The surface this binder covered on its target, a DUF1641 domain-containing protein from Paenibacillus, was almost entirely helical: a stretch rich in leucine, methionine and alanine, with a charged patch to one side. The binder was a 90-residue minibinder. All the structures, and every call on whether binding rose, fell or held, were computed rather than measured.

Target: MANKITLETIEQYQHQVERKLVTIKDVFDKEYEVEIDNVFVTSKIEKIHKEILEIIAEIHQQTDISEKEAMQILKLLPLLTIREFTDVPIPEKLSFIELVGIVIKLSDGGILEAVHKELPKKELRKIENNKDVNQQVMNAAGQLALVLTNK

Starting binder: SDDDEGEVNLEGAELFTDKSAVLAALLIAYDEPLMFNDEEGLKSAQRKAINVVKKYLKDKKRAKKIVEKIRKAKNFEELIELLEESVEEL

Here is the predicted structure of the unmutated complex.
């Protein structure tokens, strides 16, 4: 049975979405509990979009980025997705270099991949199908390619 | 159609060398499996990489060869390896 949209219906979307609890393992088989949003709300997807734009601007200022470091920056979308939609403690407002450092640590521990495997695929597709986010990820790849080849 | 699908417009790409264009495609292909490591993700990465190579490589003969290699890739490992090799040749 379908319901009517009311003012109360509209206002409820400002509340925190429900989370599921999952268990993941690191590379040493140590178990951790992670809370994951059941629904990836548009305002958080837009926040990710804005942060990617800021990082692209920061890339233009980097003169010493190595190819190894450049390959890590493309893990930003999975990293920012995990920060916004889980309780993994990734700080906000980090510089490009600080983000690369966190990506390396979480990847070395197996945490990045293990948490990402538990993210709801339907909600991940909202991020992939967001043209603005997708465009900015591609712009970041292009800007990195320029930095690495036109020094 | 391949010609119109996935129109790409990268900022600063007017400064691309052919090496830049292939490296951009490689970075896109490297990133995709971190989000979507499945058959749909592979197809998406192939489409994006093809669109970049077609639009931004100036050497049309090389672009055609690279595009055919991208289409033949059966998994992300093959896709990344062929693009890495293509970057090194440039």
């Amino acid at each position: 049975m379908a319901n009517k949209i009311t003012l109360e219906t509209i206002e409820q979307y400002q509340h925190q979405v429900e989370r599921k609890l999952v268990t993941i393992k690191d590379v040493f088989d140590k178990e951790y509990e992670v809370e994951i949003d059941n629904v990836f709300v548009t305002s958080k997807i837009e926040k990710i979009h804005k942060e990617i734009l800021e990082i692209i601007a920061e890339i233009h200022q980097q003169t010493d980025i190595s190819e190894k470091e450049a390959m890590q920056i493309l893990k930003l979308l999975p990293l920012l997705t995990i920060r916004e939609f889980t309780d993994v403690p990734i700080p906000e407002k980090l510089s490009f270099i600080e983000l690369v450092g966190i990506v390396i640590k979480l990847s070395d521990g197996g945490i990045l991949e293990a948490v990402h495997k538990e993210l709801p695929k339907k909600e991940l597709r909202k991020i992939e199908n967001n043209k603005d986010v997708n465009q900015q990820v591609m712009n970041a790849a292009g800007q990195l390619a320029l930095v690495l080849t036109n020094k | 159609s391949d010609d119109d699908e996935g129109e790409v417009n990268l900022e600063g790409a007017e400064l691309f060398t052919d090496k830049s264009a292939v490296l951009a495609a490689l970075l896109i292909a490297y990133d995709e499996p971190l989000m979507f490591n499945d058959e749909e993700g592979l197809k998406s990465a192939q489409r994006k990489a093809i669109n970049v190579v077609k639009k931004y490589l100036k050497d049309k003969k090389r672009a055609k060869k690279i595009v055919e290699k991208i289409r033949k890739a059966k998994n992300f490992e093959e896709l990344i390896e062929l693009l890495e090799e293509s970057v090194e040749e440039l």

At the start, the binder's first loop lay along target M138 to L146. Its helix 1 covered target M71, L74 and A141 to T149, while the following loop and helix 2 reached target R125 and E128.

## Mutant 1: L34I

The predicted affinity for L34I came back about flat. In helix 1, binder L34 had rested against target L74 and K75. Isoleucine traded L74 for target P78, keeping K75 and a backbone hydrogen bond to target H116. That looked like an even exchange, and the starting design remained the current lead.

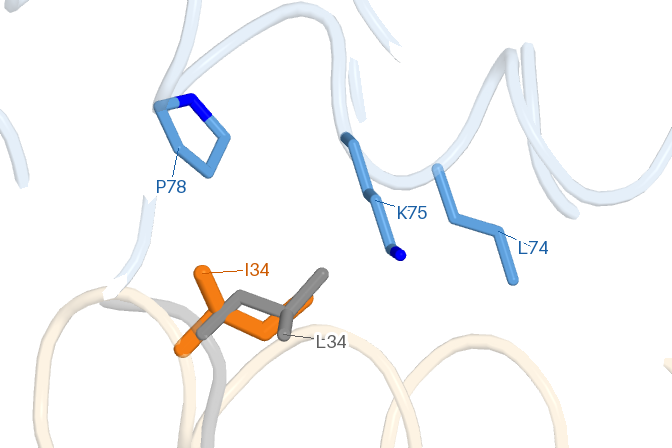
L34I, with the old side chain in gray, the new one in orange and target L74, K75 and P78 in blue. Only one of the repeated predictions is pictured each time, with dashes for its possible hydrogen bonds; the text follows the consensus of the predictions, so the two can differ.

## Mutant 2: L27F

When L27F was applied, predicted binding went up. This helix 1 leucine had sat among target M71, L74, A141, L144 and A145. Phenylalanine kept them all and added target I73 and L148, probably filling the hydrophobic hollow more completely. The binder shifted, bringing its L15 and S20 against target L146, while binder L34 lost its hydrogen bond to target H116. This became the current lead.

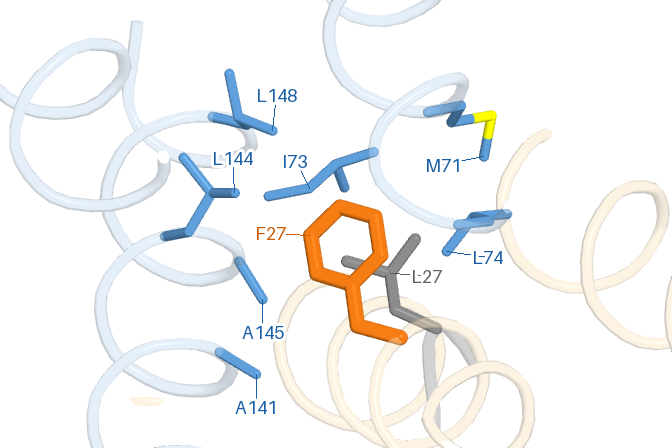
L27F among target M71, I73, L74, A141, L144, A145 and L148.

## Mutant 3: L34I with F27 present

What L34I produced this time was much weaker predicted binding. In the current lead, binder L34 lay against target K121 and L124, and isoleucine retained only L124. Binder F27 also lost target I73. A side chain branched near the backbone may have suited these new surroundings less well, so the earlier tolerance did not carry over. The swap was dropped.

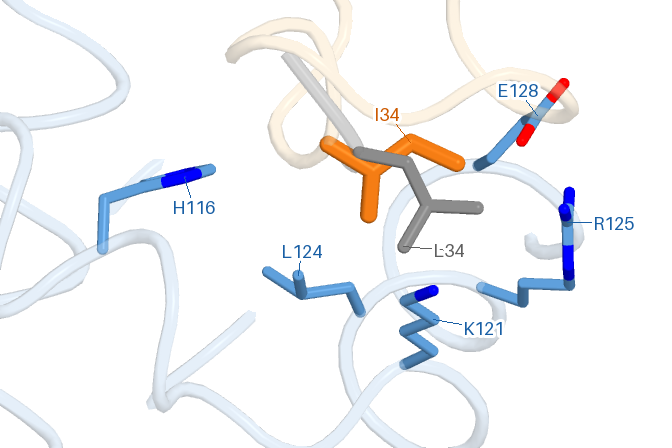
L34I near target H116, K121, L124, R125 and E128.

## Mutant 4: D31F

The D31F variant lost predicted affinity. Binder D31, in helix 1, had only grazed target L77, E128 and V137, whereas phenylalanine settled against target L74, L77 and V137. However, the binder moved, its L15 and S20 leaving target L146 and its L23 leaving target T149. Making room for the ring may have cost more than it gained, and D31 stayed.

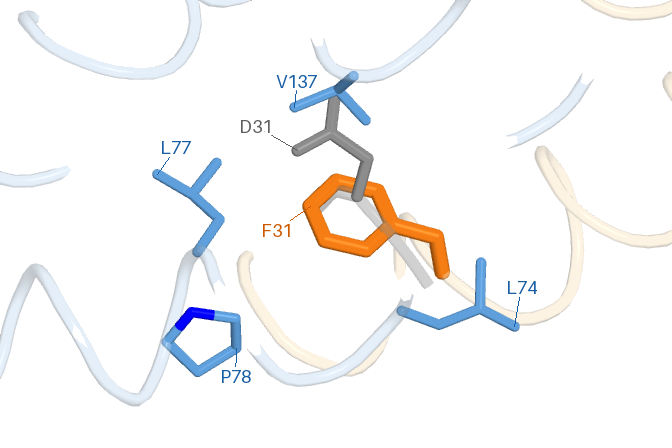
D31F beside target L74, L77, P78 and V137.

## Mutant 5: K19R+A24P

K19R+A24P was worth a look because it severely impaired predicted binding. In helix 1, binder K19 had leaned on target T149, and A24 had brushed target G142 and A145. The mutant could not be placed reliably and was discarded. Proline disrupts helical hydrogen bonding, making it the likelier culprit, but neither swap was tested alone.

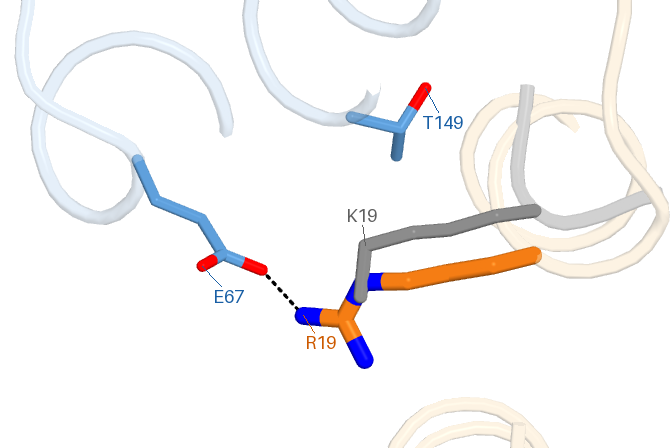
K19R with target E67 and T149.

## Mutant 6: L10F+L15E

For L10F+L15E, the consequence was far worse modelled binding. In the binder's first loop, F10 kept leucine's contact with target M138 and added G142, while E15 still met target L146. Binder E11 lost its backbone hydrogen bond to target N139. A charge against leucine, or a ring displacing the loop, could have been responsible. Neither swap was kept.

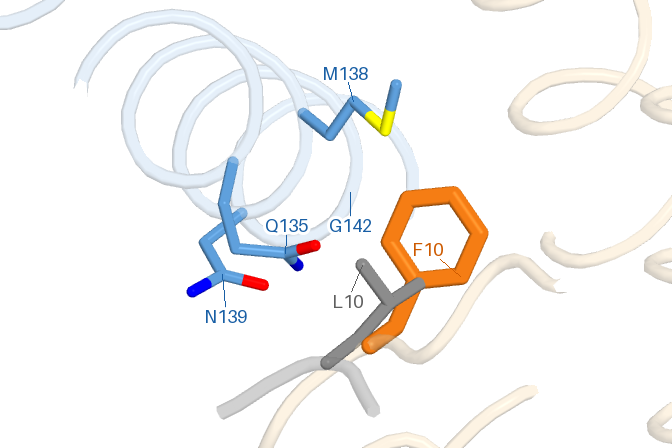
L10F near target Q135, M138, N139 and G142.

## Mutant 7: Y30K

The predicted affinity for Y30K came back sharply down. Binder Y30, in helix 1, had covered target L74 and K75, but lysine met only target M71 in a shifted pose. Losing the broad aromatic face probably hurt, and a positive charge near target K75 may have added to the cost. Tyrosine stayed.

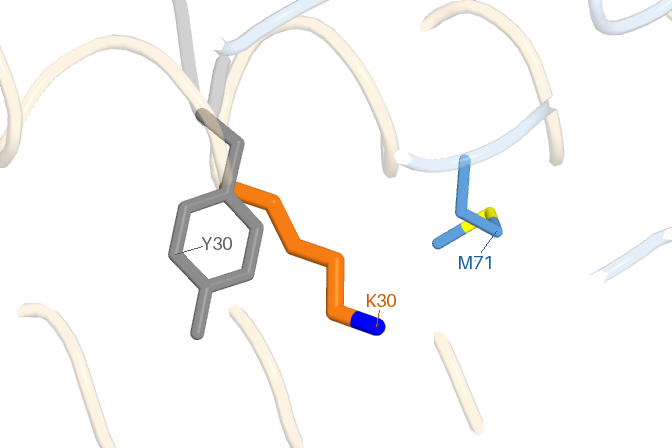
Y30K beside target M71, with the old binder laid onto the new pose.

## Mutant 8: L23Y+E84A

With L23Y+E84A applied, predicted binding went down steeply. In helix 1, binder Y23 kept leucine's contacts with target A145, L148 and T149 but exchanged M71 for E67. In helix 4, alanine gave up glutamate's contact with target M71, and binder F27 lost target M71 and I73. Uncovering that methionine was a plausible cause, though the blame could not be divided. The pair was dropped.

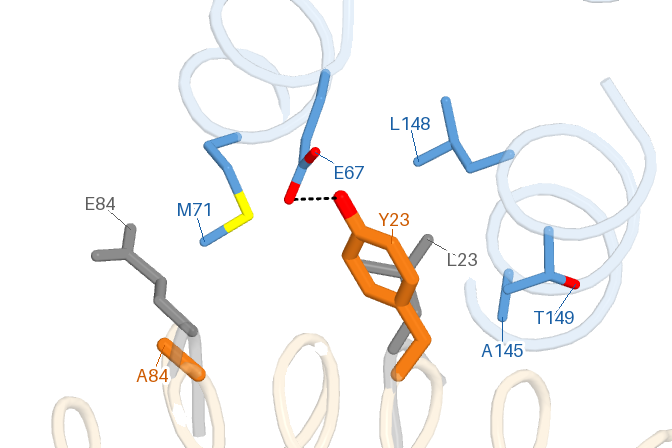
L23Y+E84A around target E67, M71, A145, L148 and T149.

## Mutant 9: L10Q+S20N

What L10Q+S20N produced was far weaker predicted binding. Binder L10 had rested on target M138, while S20, in helix 1, had touched target L146 and hydrogen-bonded to T149. No dependable complex emerged to show the new contacts. Glutamine may have been too polar for the methionine, or asparagine too large for serine's spot. The current lead stood.

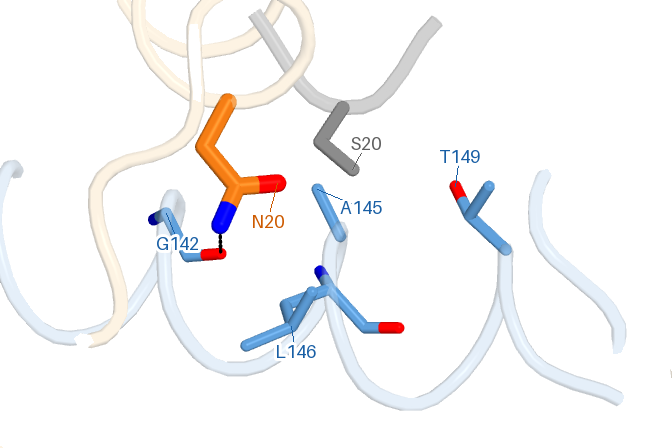
S20N near target G142, A145, L146 and T149.

## Mutant 10: A24R+F27N

The A24R+F27N variant lost a great deal of predicted affinity, and its placement was uncertain. It replaced the binder's well-surrounded F27 ring with a small amide and put a long, charged side chain where A24 had skimmed target G142 and A145. Either could have spoiled the fit to this nonpolar surface, and neither went forward.

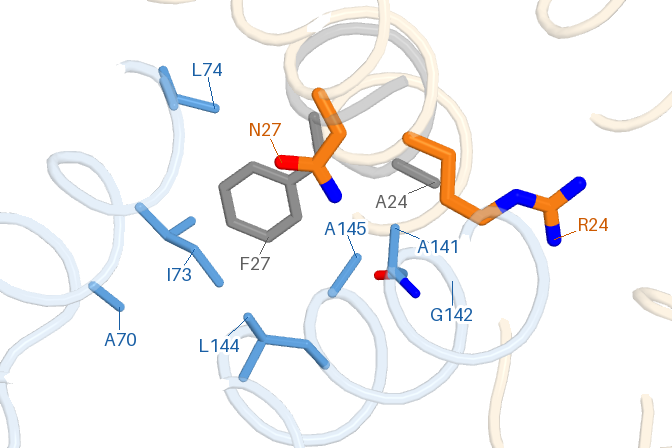
A24R+F27N laid onto the earlier design's pose, near target I73, L74, A141, G142, L144 and A145.

## Mutant 11: L15M+F16Y

L15M+F16Y deserved a look because it greatly reduced predicted binding. Both binder loop residues had lain against target L146, with F16 also covering target G142. The swaps looked conservative, but a buried hydroxyl or a more flexible chain can be costly in a snug site. Without a trustworthy pose the cause stayed open, and the pair was discarded.

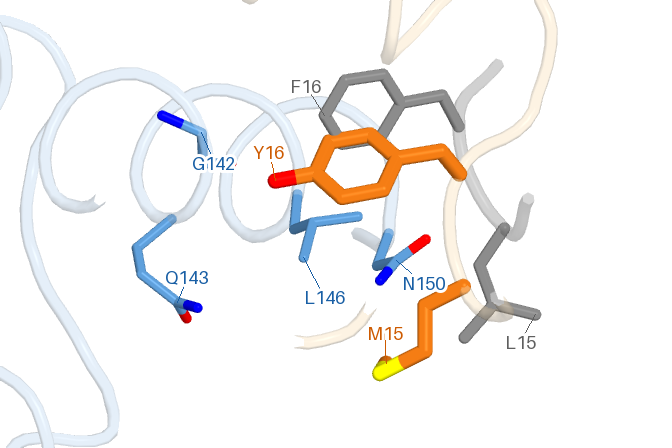
L15M+F16Y beside target G142, Q143, L146 and N150.

## Mutant 12: F36R+K48H

In the case of F36R+K48H, modelled binding worsened drastically. In the current lead, binder loop residue F36 lay against target L112, E113, H116 and K117, and K48, in helix 2, formed a salt bridge with target E128. Neither replacement held a steady contact. Lost aromatic packing, lost charge pairing or both probably outweighed a new hydrogen bond from binder Y30 to target K75. Both swaps were dropped.

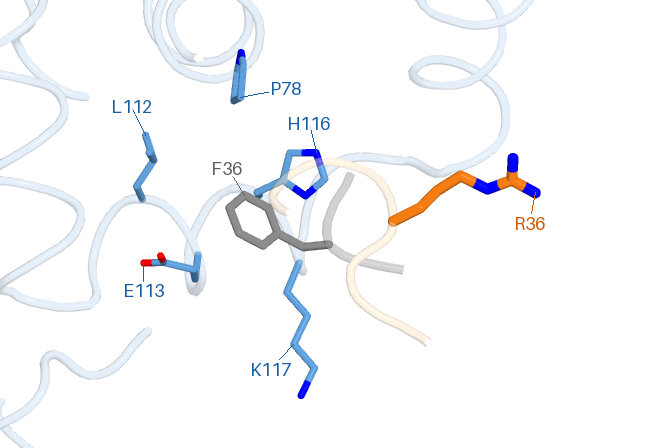
F36R with target P78, L112, E113, H116 and K117.

## Mutant 13: E84Y

The predicted affinity for E84Y came back roughly unchanged. Tyrosine kept glutamate's contact with target M71 and added E67, but binder F27 lost its own contact with that methionine. The gain and loss may have cancelled, and the current lead kept E84.

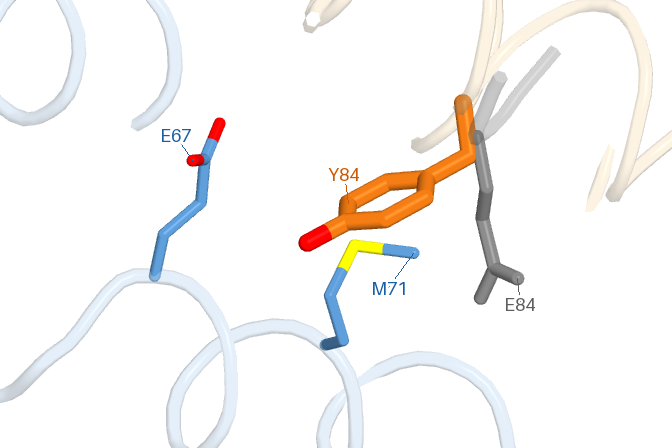
E84Y beside target E67 and M71.

## Mutant 14: Y30R+P33E

When Y30R+P33E was applied, predicted binding went down. Binder R30 met target M71 in place of L74 and K75, as lysine had. Binder P33, late in helix 1, had nestled against target L77, L124, I127 and E128, whereas glutamate found no stable partner in the shifted pose. Losing tyrosine was a reasonable suspect given Y30K, though an acid near target E128 could also have hurt. The pair was not kept.

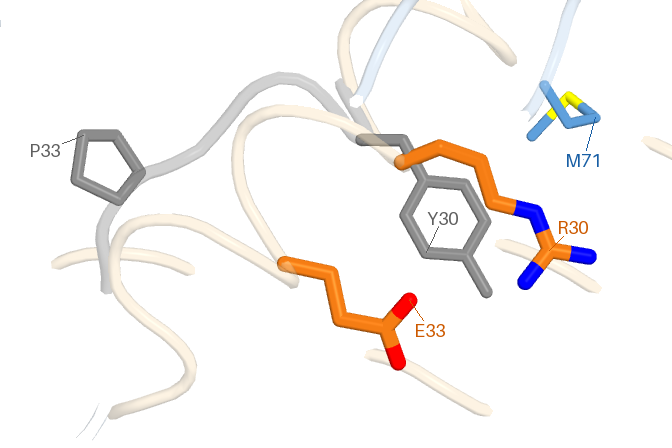
Y30R+P33E with target M71, the old binder laid onto the new pose.

## Mutant 15: P33K+F36Y

What P33K+F36Y produced was tighter predicted binding, and both swaps were kept. Binder K33 gave up proline's contacts without making steady ones of its own. Y36 left the patch around target H116 for L124 and E128, hydrogen-bonding to the E128 backbone. As the pose shifted, binder Y30 gained target M71, D31 gained target V137 and L34 regained target K75.

The new hydrogen bond may have helped, as may a freer backbone or a positive charge at binder position 33, but neither swap was isolated. Binder S20 lost target L146 here as it had in several weaker mutants, so that loss alone was a poor guide.

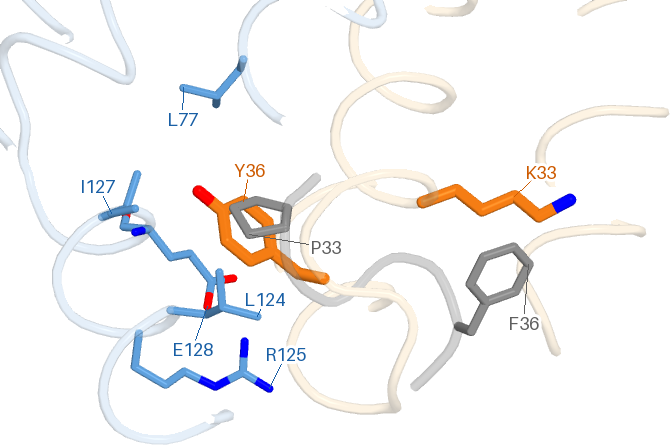
P33K+F36Y near target L77, L124, R125, I127 and E128, with the old binder laid onto the new pose.

## The resulting binder and the target's preferences

The best design overall was L27F+P33K+F36Y, with a confidently modelled interface and far better predicted binding than the start.

Final binder: SDDDEGEVNLEGAELFTDKSAVLAALFIAYDEKLMYNDEEGLKSAQRKAINVVKKYLKDKKRAKKIVEKIRKAKNFEELIELLEESVEEL

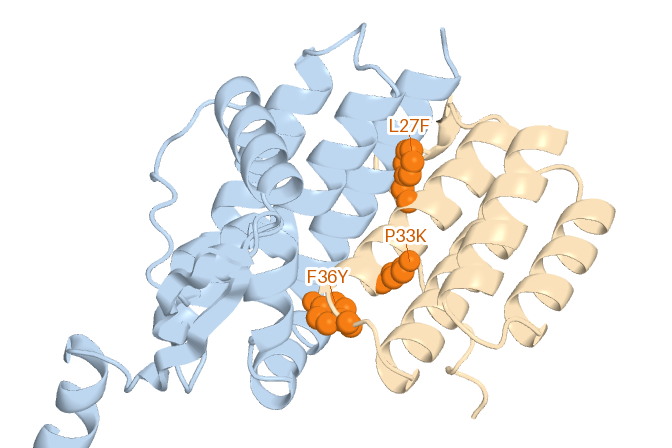
The final complex, with the target in pale blue, the binder in pale orange and the side chains changed by L27F+P33K+F36Y as orange spheres.

The predictions favored a hydrophobic face on binder helix 1, centered on phenylalanine at 27 against target M71, L74, A141, L144, A145 and L148. L27F was the only swap that helped on its own. Tyrosine at binder position 30 was preferred to lysine, with L23, I28 and M35 extending the nonpolar contact.

On one flank, the favored binder kept L10 on target M138, L15 and F16 on target L146, and a small S20 hydrogen-bonded to target T149. On the other, it combined K33 with Y36, the tyrosine meeting target L124 and E128, while binder D38 and E40 formed salt bridges with target R125.

The predictions argued against a bulky ring at binder position 31 and against isoleucine at 34 in the L27F design. On the less certain evidence of paired swaps, they also favored keeping alanine at 24 and avoiding polar or charged replacements for the hydrophobic side chains at 10, 15 and 27, or arginine in place of the ring at 36.